# Tuning a nanobody against a LytTR-type domain

The target was the HTH LytTR-type domain-containing protein from Sporanaerobium hydrogeniformans.

Target sequence: MTTKNKQLQVAVSRILYADYQDRCVCIHLKDCTVPVSGSFATLCGLLGPYPQFQPCFKGVLVNLKEVRELGGDSLVLKNGERLPVSRRLQRQVQQQRLSLAEGSLRGEWL

Starting nanobody, numbered sequentially along the chain: QVQLVESGGGLVQPGRSLRLSCAASGYNISFNSMAWYRQAPGKQRELVASIYHWGGTTYADSVKGRFTISRDNGKNTVYLQMNSLKPEDTAVYYCNVNLEPYWGQGTQVTVSS

Structure prediction before any mutation:
Amino acid sequence: MTTKNKQLQVAVSRILYADYQDRCVCIHLKDCTVPVSGSFATLCGLLGPYPQFQPCFKGVLVNLKEVRELGGDSLVLKNGERLPVSRRLQRQVQQQRLSLAEGSLRGEWL
Amino acid sequence: QVQLVESGGGLVQPGRSLRLSCAASGYNISFNSMAWYRQAPGKQRELVASIYHWGGTTYADSVKGRFTISRDNGKNTVYLQMNSLKPEDTAVYYCNVNLEPYWGQGTQVTVSS
Repeated sequence: MTTKNKQLQVAVSRILYADYQDRCVCIHLKDCTVPVSGSFATLCGLLGPYPQFQPCFKGVLVNLKEVRELGGDSLVLKNGERLPVSRRLQRQVQQQRLSLAEGSLRGEWL
Repeated sequence: QVQLVESGGGLVQPGRSLRLSCAASGYNISFNSMAWYRQAPGKQRELVASIYHWGGTTYADSVKGRFTISRDNGKNTVYLQMNSLKPEDTAVYYCNVNLEPYWGQGTQVTVSS
């Protein structure tokens, strides 16, 4: 585990999205933003076992359970924030979101 | 019910290759994370490779450049291509879904002259 203990205690359900911008890898929670050490790829690997996390744009990993609206080139989070969705990823984003709405066999994040 | 069936192991000489397969049922691997682990006698089970639902992959340093994880979503099957095998790769290999505590019998890989 390469992240600090504080970041390990962050509940996955509190994460809205993670991004990489201007050499900063950041986790965006409902009420704050937490910079993390390590690469964006490492963070994506730590979150990847949780199927609600989905790349939606270059350097952006969104928690699909926190999405209020999915449009053709953007999405809106439950907190009102808007994130871009690349054309290449749009179908994958939609399909993964539908899979979560139908439930998972292992019961995570229902 | 979730079932994971590993196959493709065997006894091979150093420098040879093997391809492992993991047939999954009860999960659609297109929407879930899959991984290969291994456990040598007297050692803890360790992560070898992961493939996430979006296609991204991660490898342990000890296998990077030699092993490749892949999947065929139509067959609901995950593969581990193991090239340039070494004696230290000797282990029982297991596949796993989303870090769930479901483990099959695994498949034995033995690399020996």

All structures and outcomes here were computed, not measured in an experiment.

## Round 1: Tyr52Arg/Trp54Phe/Asn98Leu/Glu100Asp

In the Tyr52Arg/Trp54Phe/Asn98Leu/Glu100Asp variant, predicted binding was far weaker than in the starting design, which remained the template. Originally, the binder's CDR2 loop laid Tyr52 against target Gly45 and Gly48, and Trp54 against Gly48, Pro55 and Leu61. In CDR3, Asn98 grazed target Pro49 and Glu100 formed a salt bridge with Arg106. Glycines leave room for flat rings, so altering both aromatics may have spoiled the fit, but the variant could not be placed reliably.

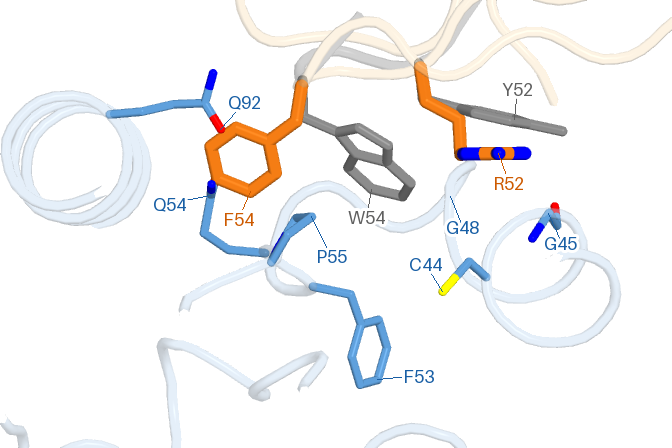
Trp54Phe and Tyr52Arg overlaid on the template's pose near target Gly45, Gly48 and Pro55, with old side chains gray, new ones orange and target residues blue. Here and below, any dashes link polar atoms that lie close in one sampled model; the text goes by what most predictions agree on, which may be fewer bonds.

## Round 2: Phe31Val/His53Tyr/Trp54Leu/Asn98Leu

In the model, Phe31Val/His53Tyr/Trp54Leu/Asn98Leu left the nanobody far worse at binding. The template's Phe31, in CDR1, rested on target Gln95, Gln96 and Ser99, while His53, in CDR2, hydrogen-bonded to Gln96 and the backbone of target Phe53. Tyrosine probably could not reproduce histidine's geometry, though without a dependable pose the four substitutions could not be disentangled.

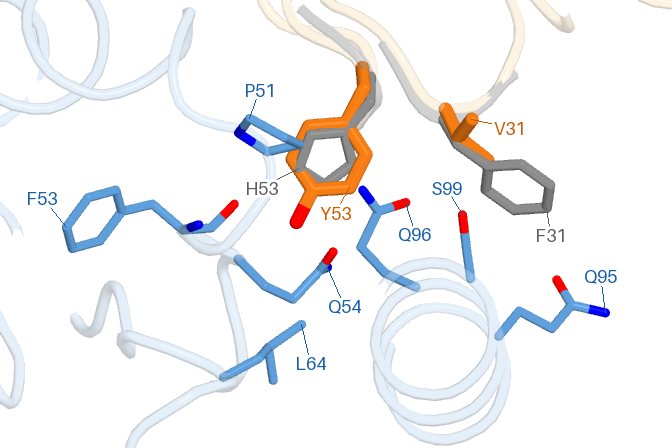
Phe31Val and His53Tyr overlaid on the template's pose near target Phe53, Gln96 and Ser99.

## Round 3: Tyr27Lys/Phe31Val/Asn98Ala/Leu99Met

The Tyr27Lys/Phe31Val/Asn98Ala/Leu99Met variant was predicted to bind about as strongly as the template and was not kept. In a shifted pose, Lys27 in CDR1 lost tyrosine's contact with target Arg106. Val31 covered less of the target helix but kept the backbone hydrogen bond to Gln96. Ala98 settled against target Pro49, Met99 reached Pro49 and Tyr50, and binder Ser33 bonded to the Gly48 backbone. Gains and losses may have cancelled.

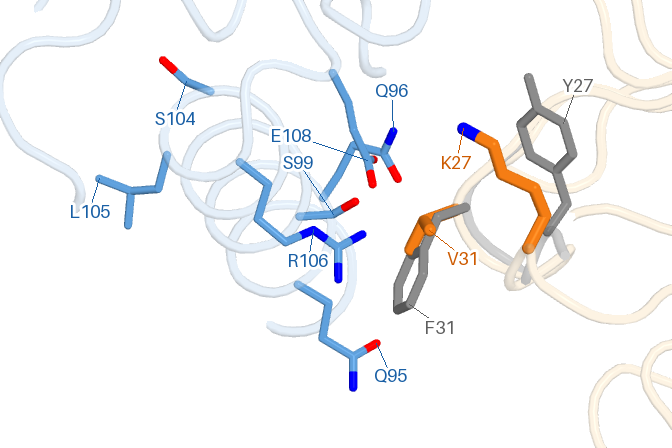
Phe31Val and Tyr27Lys with target Gln96, Ser99 and Arg106.

## Round 4: Tyr27Phe/Phe31Tyr/Asn32Asp/Tyr102His

With Tyr27Phe/Phe31Tyr/Asn32Asp/Tyr102His, computed binding was stronger, and this variant became the template. His102 in CDR3 lay against target Trp109, where tyrosine had made no lasting contact. The pose shifted and the binder's N-terminus joined in: Gln1 met target Leu110, while Val2 touched Gly107 and formed a backbone-to-backbone hydrogen bond with Glu108.

Binder Tyr31 kept phenylalanine's contacts, and neither Phe27 nor Asp32 steadily touched the target. The new hold on the target's C-terminal loop plausibly explained the gain, but no single substitution could be credited.

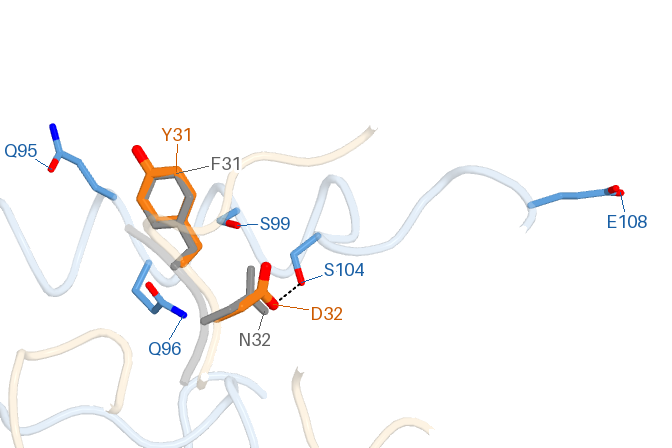
Phe31Tyr and Asn32Asp with target Gln95, Gln96, Ser99 and Glu108.

## Round 5: Tyr31Thr/Thr58Leu

As modelled, Tyr31Thr/Thr58Leu made the nanobody much worse at binding. Thr31 kept the backbone bond to target Gln96 and added a hydrogen bond to Ser99, but lost Gln95. Leu58 in CDR2 gave up threonine's faint contact with target Gly45. Elsewhere, binder Asn98 left target Pro51 and Ser33 bonded to the Gly48 backbone. These modest changes did not explain so large a drop.

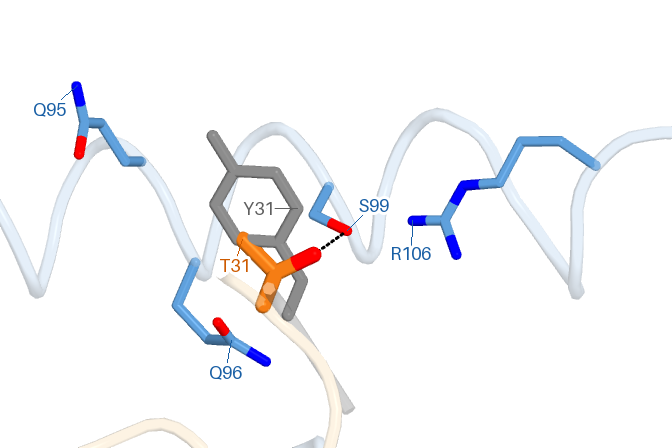
Tyr31Thr with target Gln95, Gln96 and Ser99.

## Round 6: Phe27Tyr/His53Asn/Asn98Gly/His102Tyr

The Phe27Tyr/His53Asn/Asn98Gly/His102Tyr variant was expected to bind far less strongly than the template, and its pose was uncertain. The template's His53 hydrogen-bonded to target Gln54, Gln96 and the Phe53 backbone, while Asn98 leaned on target Pro51 and His102 on Trp109. Asparagine shares some of histidine's hydrogen-bonding ability but is shorter, so it may have failed to span those partners. The other substitutions could also have contributed.

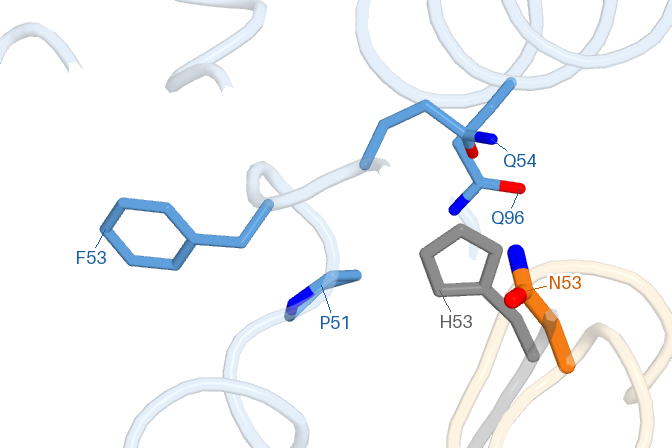
His53Asn overlaid on the template's pose near target Phe53, Gln54 and Gln96.

## Round 7: Asn28Thr/Tyr31Ile/His53Asn/Leu99Trp

In the Asn28Thr/Tyr31Ile/His53Asn/Leu99Trp variant, modelled binding was far weaker than in the template. Binder Asn28 had no stable contact to lose, but Tyr31 had covered the target helix around Gln96, and Leu99 had rested on target Pro49. No trustworthy pose emerged. Losing His53's hydrogen bonds was again a plausible cause, although the bulk of Trp99 might also have mattered.

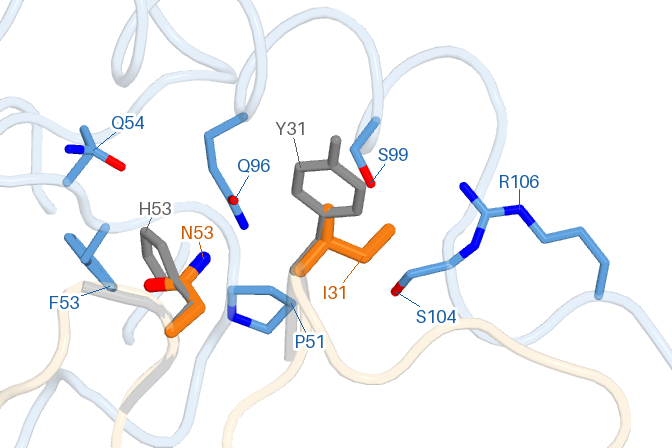
His53Asn and Tyr31Ile overlaid on the template's pose near target Gln54, Gln96 and Ser99.

## Round 8: His53Tyr/Leu99Ile

In the prediction, His53Tyr/Leu99Ile left the nanobody far worse at binding, and in a different pose. Tyr53 still bonded to the backbone of target Phe53, but sat on Gly48, Pro55 and Leu61, the patch originally covered by binder Trp54. Ile99 lay against target Arg91, Gln92 and Gln95 instead of Pro49. The larger ring may not have fitted histidine's site between the target glutamines.

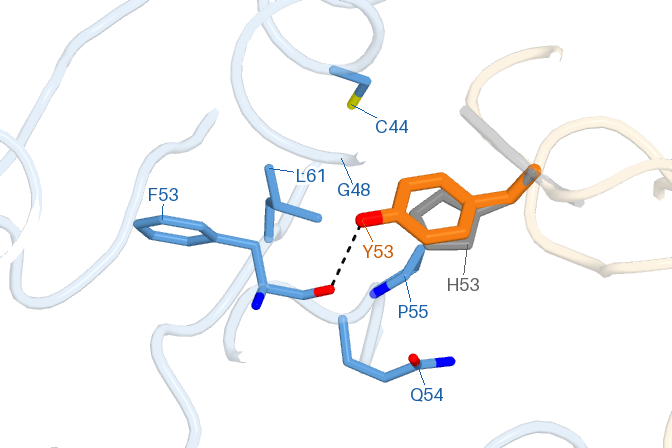
His53Tyr near target Gly48, Phe53, Pro55 and Leu61, with the template overlaid on the new pose.

## Round 9: Phe27Tyr/His53Asn

The Phe27Tyr/His53Asn variant was computed to bind much less strongly than the template and could not be positioned with confidence. Binder Phe27 had no persistent contact, and the starting design had accommodated tyrosine there. That made His53Asn the likelier cause, presumably through disrupted hydrogen bonds to target Phe53, Gln54 and Gln96.

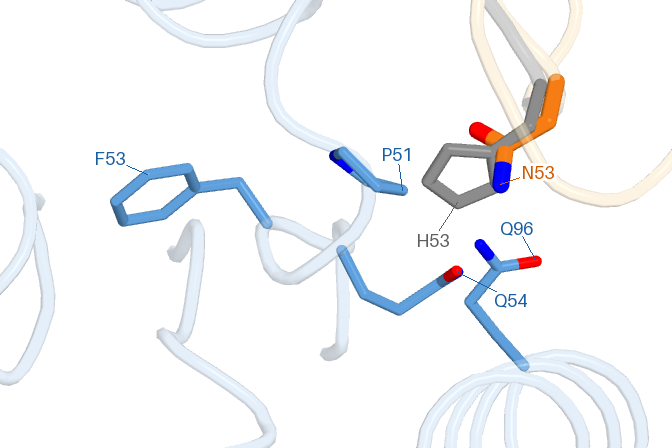
His53Asn overlaid on the template's pose near target Pro51, Phe53, Gln54 and Gln96.

## Round 10: Tyr31Pro/Tyr52Phe

With Tyr31Pro/Tyr52Phe, predicted binding was stronger, and both substitutions entered the template. Pro31 kept the backbone bond to target Gln96 and the contact with Ser99. Phe52 lost tyrosine's hydrogen bond to the target's Gly45 backbone but still covered Gly45, Gly48 and Pro49.

Elsewhere, binder Thr58 settled on Gly45, Glu100 gained a salt bridge to Arg106, and Asn98 moved from Pro51 to Pro49. Binder Trp54 and Val97 eased away from target Cys44 and Trp109, respectively. Proline may have stiffened CDR1 in a useful shape, though its effect was not separated from that of Phe52.

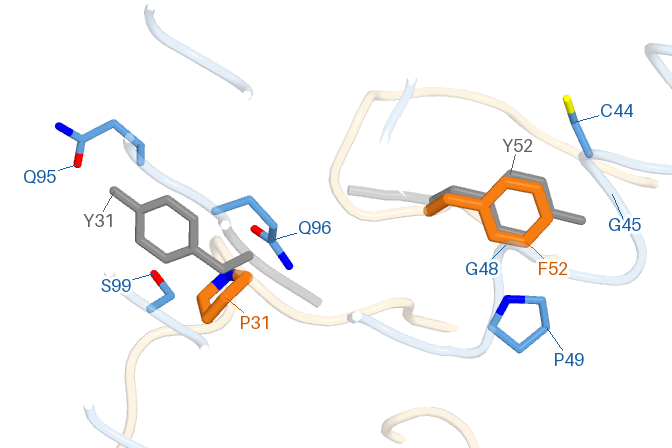
Tyr52Phe and Tyr31Pro with target Gly45, Gly48, Pro49, Gln96 and Ser99.

## Round 11: Phe52Tyr/His53Gly/Leu99Gly/His102Tyr

In the model, Phe52Tyr/His53Gly/Leu99Gly/His102Tyr made the nanobody far worse at binding, with no reliable pose. Both tyrosines restored starting residues, so suspicion fell mainly on the glycines. They removed the binder's hydrogen-bonding His53 ring and the Leu99 side chain that covered target Pro49 and Tyr50, and probably loosened both loops.

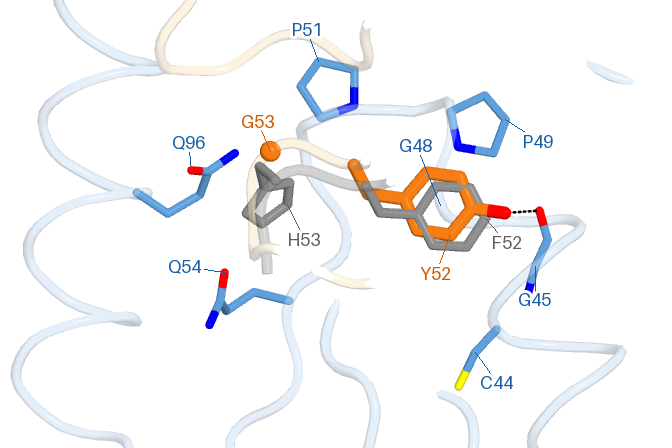
Phe52Tyr and His53Gly with target Gly45, Pro49, Gln54 and Gln96.

## Round 12: Phe27Leu/Leu99Ile

The Phe27Leu/Leu99Ile variant was predicted to bind less strongly than the template. In that template, Phe27 lay against target Arg106, and Leu99 against Pro49 and Tyr50. Neither replacement held a steady contact, and binder Gln1 and Val2 lost their packing against target Leu110, Arg106 and Gly107. Since both substitutions preserved hydrophobicity, shape seemed to matter: leucine lacks a flat face for arginine, and isoleucine branches closer to the backbone than leucine.

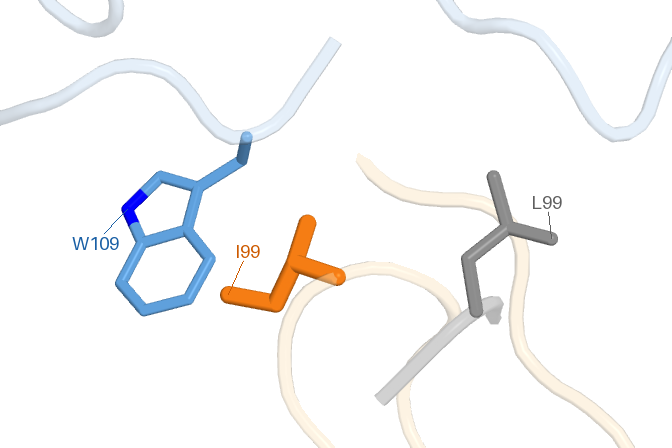
Leu99Ile and target Trp109, with the template overlaid on the new pose.

## Round 13: Phe27Glu/Phe52Tyr/Trp54Tyr/Asn98Ile

In the Phe27Glu/Phe52Tyr/Trp54Tyr/Asn98Ile variant, computed binding was far weaker than in the template. Glu27 did not engage target Arg106, despite their opposite charges. Tyr54 lacked tryptophan's contact with target Leu61, while Ile98 stayed on Pro49. The pose shifted, and the same N-terminal contacts disappeared as in round 12. Binder Tyr52, Tyr54 and Ser33 gained hydrogen bonds to the target backbone at Gly45, Cys44 and Gly48, respectively, which apparently could not offset the lost packing.

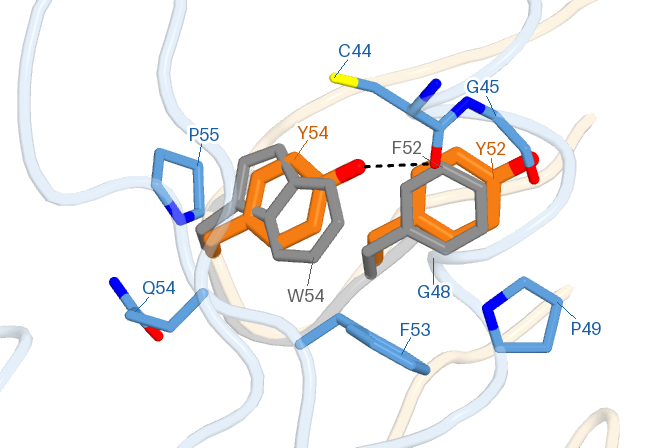
Trp54Tyr and Phe52Tyr with target Cys44, Gly45, Gly48 and Pro55.

## Round 14: Glu100Ile/His102Asp

As modelled, Glu100Ile/His102Asp left the nanobody much worse at binding. Ile100 touched target Arg106, as did binder Val97, but neither could form a salt bridge. Asp102 lost histidine's contact with target Trp109, and the binder's N-terminus gave up contacts including Val2's backbone bond to Glu108. Together, the substitutions seemed to loosen the hold on the target's C-terminal loop.

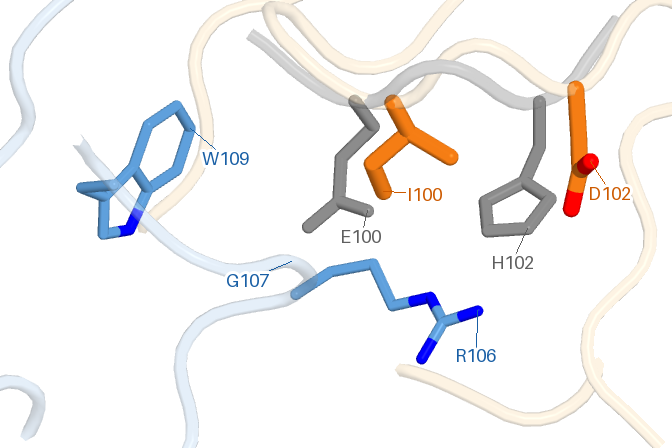
Glu100Ile and His102Asp with target Arg106, Gly107 and Trp109.

## Round 15: Gly26Asn/Pro31Arg/Phe52Leu/Thr58Ile

The Gly26Asn/Pro31Arg/Phe52Leu/Thr58Ile variant was expected to bind far less strongly than the template. Arg31 hydrogen-bonded to target Ser99 but lost the backbone bond to Gln96, and Leu52 no longer reached Gly45. Ile58 stayed on Gly45, while position 26 in CDR1 grazed target Trp109 instead of Arg106. The pose shifted and N-terminal packing was lost, which together with these changes may have outweighed new contacts from binder Ser33 and Trp54.

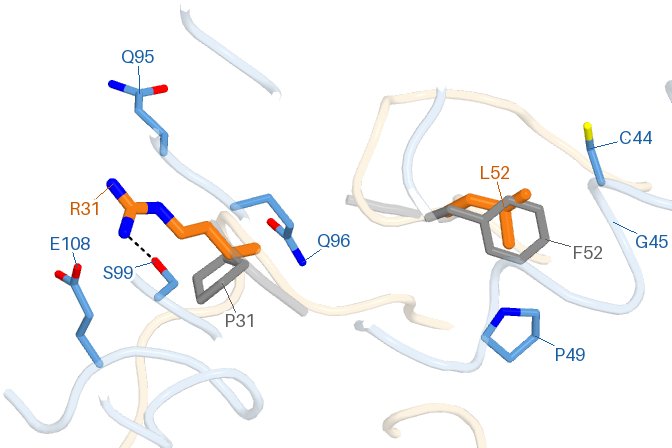
Pro31Arg and Phe52Leu with target Gly45, Pro49, Gln96 and Ser99.

## Round 16: Phe52Thr/Trp54Lys

With Phe52Thr/Trp54Lys, predicted binding was far weaker than in the template, and no convincing pose was found. The two binder rings had covered target Gly45, Gly48, Pro49, Pro55 and Leu61. A small threonine and a flexible, charged lysine were probably poor matches for that largely nonpolar surface.

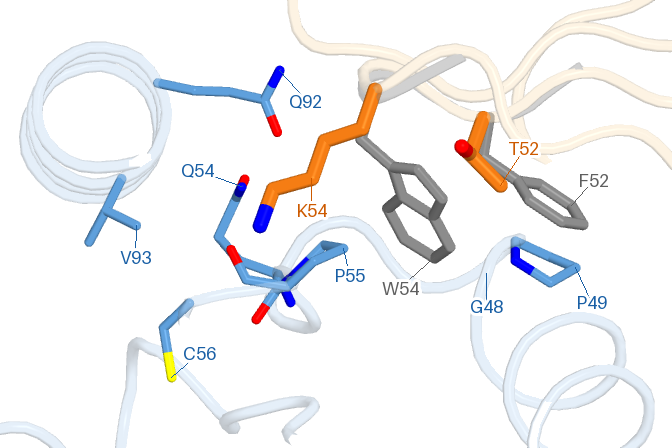
Trp54Lys and Phe52Thr overlaid on the template's pose near target Gly48, Pro49 and Pro55.

## Round 17: Gly26Glu/Phe27Trp/Val97Thr/Glu100Leu

In the model, Gly26Glu/Phe27Trp/Val97Thr/Glu100Leu made the nanobody worse at binding. All four positions had bordered target Arg106. Leu100 lost the salt bridge, Trp27 only brushed the arginine, and Glu26 and Thr97 gave up their predecessors' faint contacts. N-terminal packing also receded, although binder Val2 gained contact with target Leu110. A poorer fit around Arg106 was the likely cost.

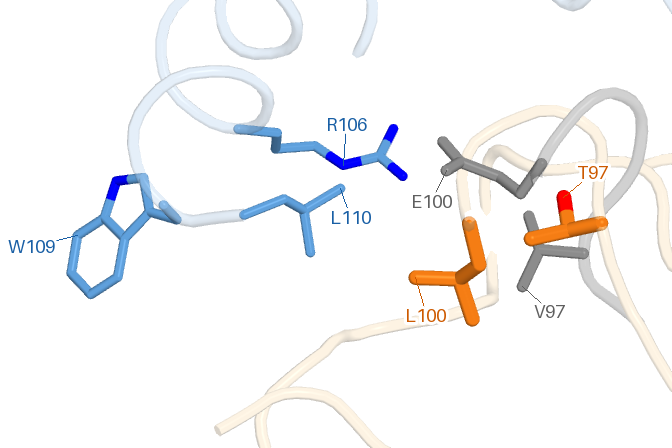
Glu100Leu and Val97Thr with target Arg106, Trp109 and Leu110.

## Round 18: Phe27Asp/His53Tyr

The Phe27Asp/His53Tyr variant was computed to bind far less strongly than the template, and its placement was unreliable. It removed both the ring that lay against target Arg106 and the histidine that bonded to target Phe53, Gln54 and Gln96. Either loss could have hurt, and the result matched every earlier variant lacking binder His53.

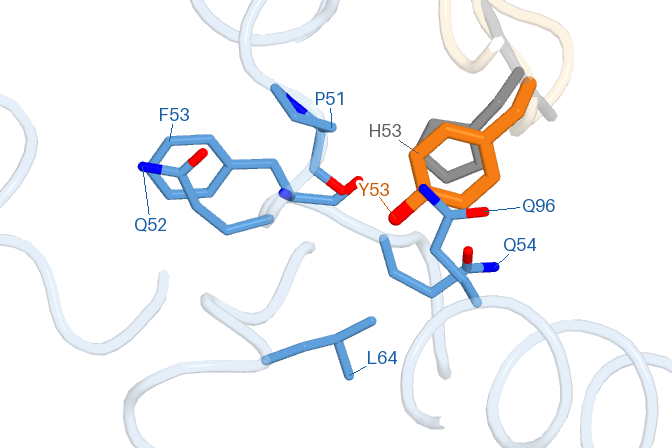
His53Tyr overlaid on the template's pose near target Pro51, Phe53, Gln54 and Gln96.

## The final design

The best predicted binder was the round 10 design, which differed from the start by Tyr27Phe/Phe31Pro/Asn32Asp/Tyr52Phe/Tyr102His.

Final sequence: QVQLVESGGGLVQPGRSLRLSCAASGFNISPDSMAWYRQAPGKQRELVASIFHWGGTTYADSVKGRFTISRDNGKNTVYLQMNSLKPEDTAVYYCNVNLEPHWGQGTQVTVSS

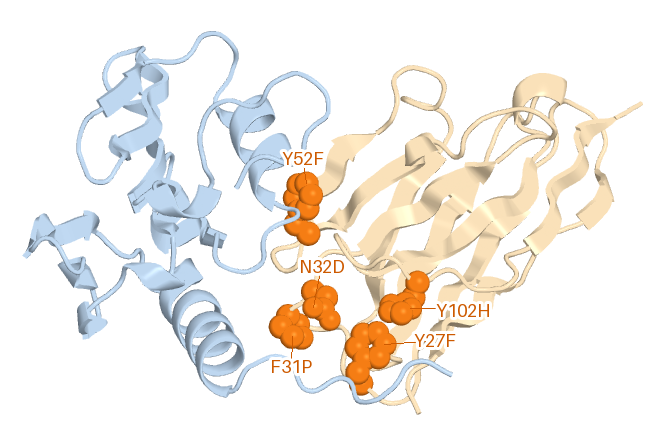
The final complex, with the target pale blue, the binder pale orange and side chains that differ from the start as orange spheres.

## What this target wants from a binder

The predictions most consistently favored binder His53, hydrogen-bonded to target Gln54, Gln96 and the Phe53 backbone. Every variant with tyrosine, asparagine or glycine there fared far worse, though each carried other substitutions. Beside it, they favored aromatic Phe52 and Trp54 over the target's glycine- and proline-rich patch. Variants with charged or smaller side chains there did poorly.

At the target's C-terminal loop, the favored design surrounded Arg106 with the Phe27 ring and salt bridges from Asp32 and Glu100. His102 lay on target Trp109, and framework Val2 paired with the backbone of Glu108 and Leu110. Elsewhere, Leu99 supplied nonpolar cover for target Pro49 and Tyr50. Position 31 needed no aromatic ring, and its backbone bond to Gln96 was present in every template but did not ensure a good outcome.

The predictions argued against replacing His53, removing Glu100's charge or dislodging the binder's N-terminus. They also favored preserving close packing over collecting extra hydrogen bonds, which repeatedly appeared in variants with weaker predicted binding.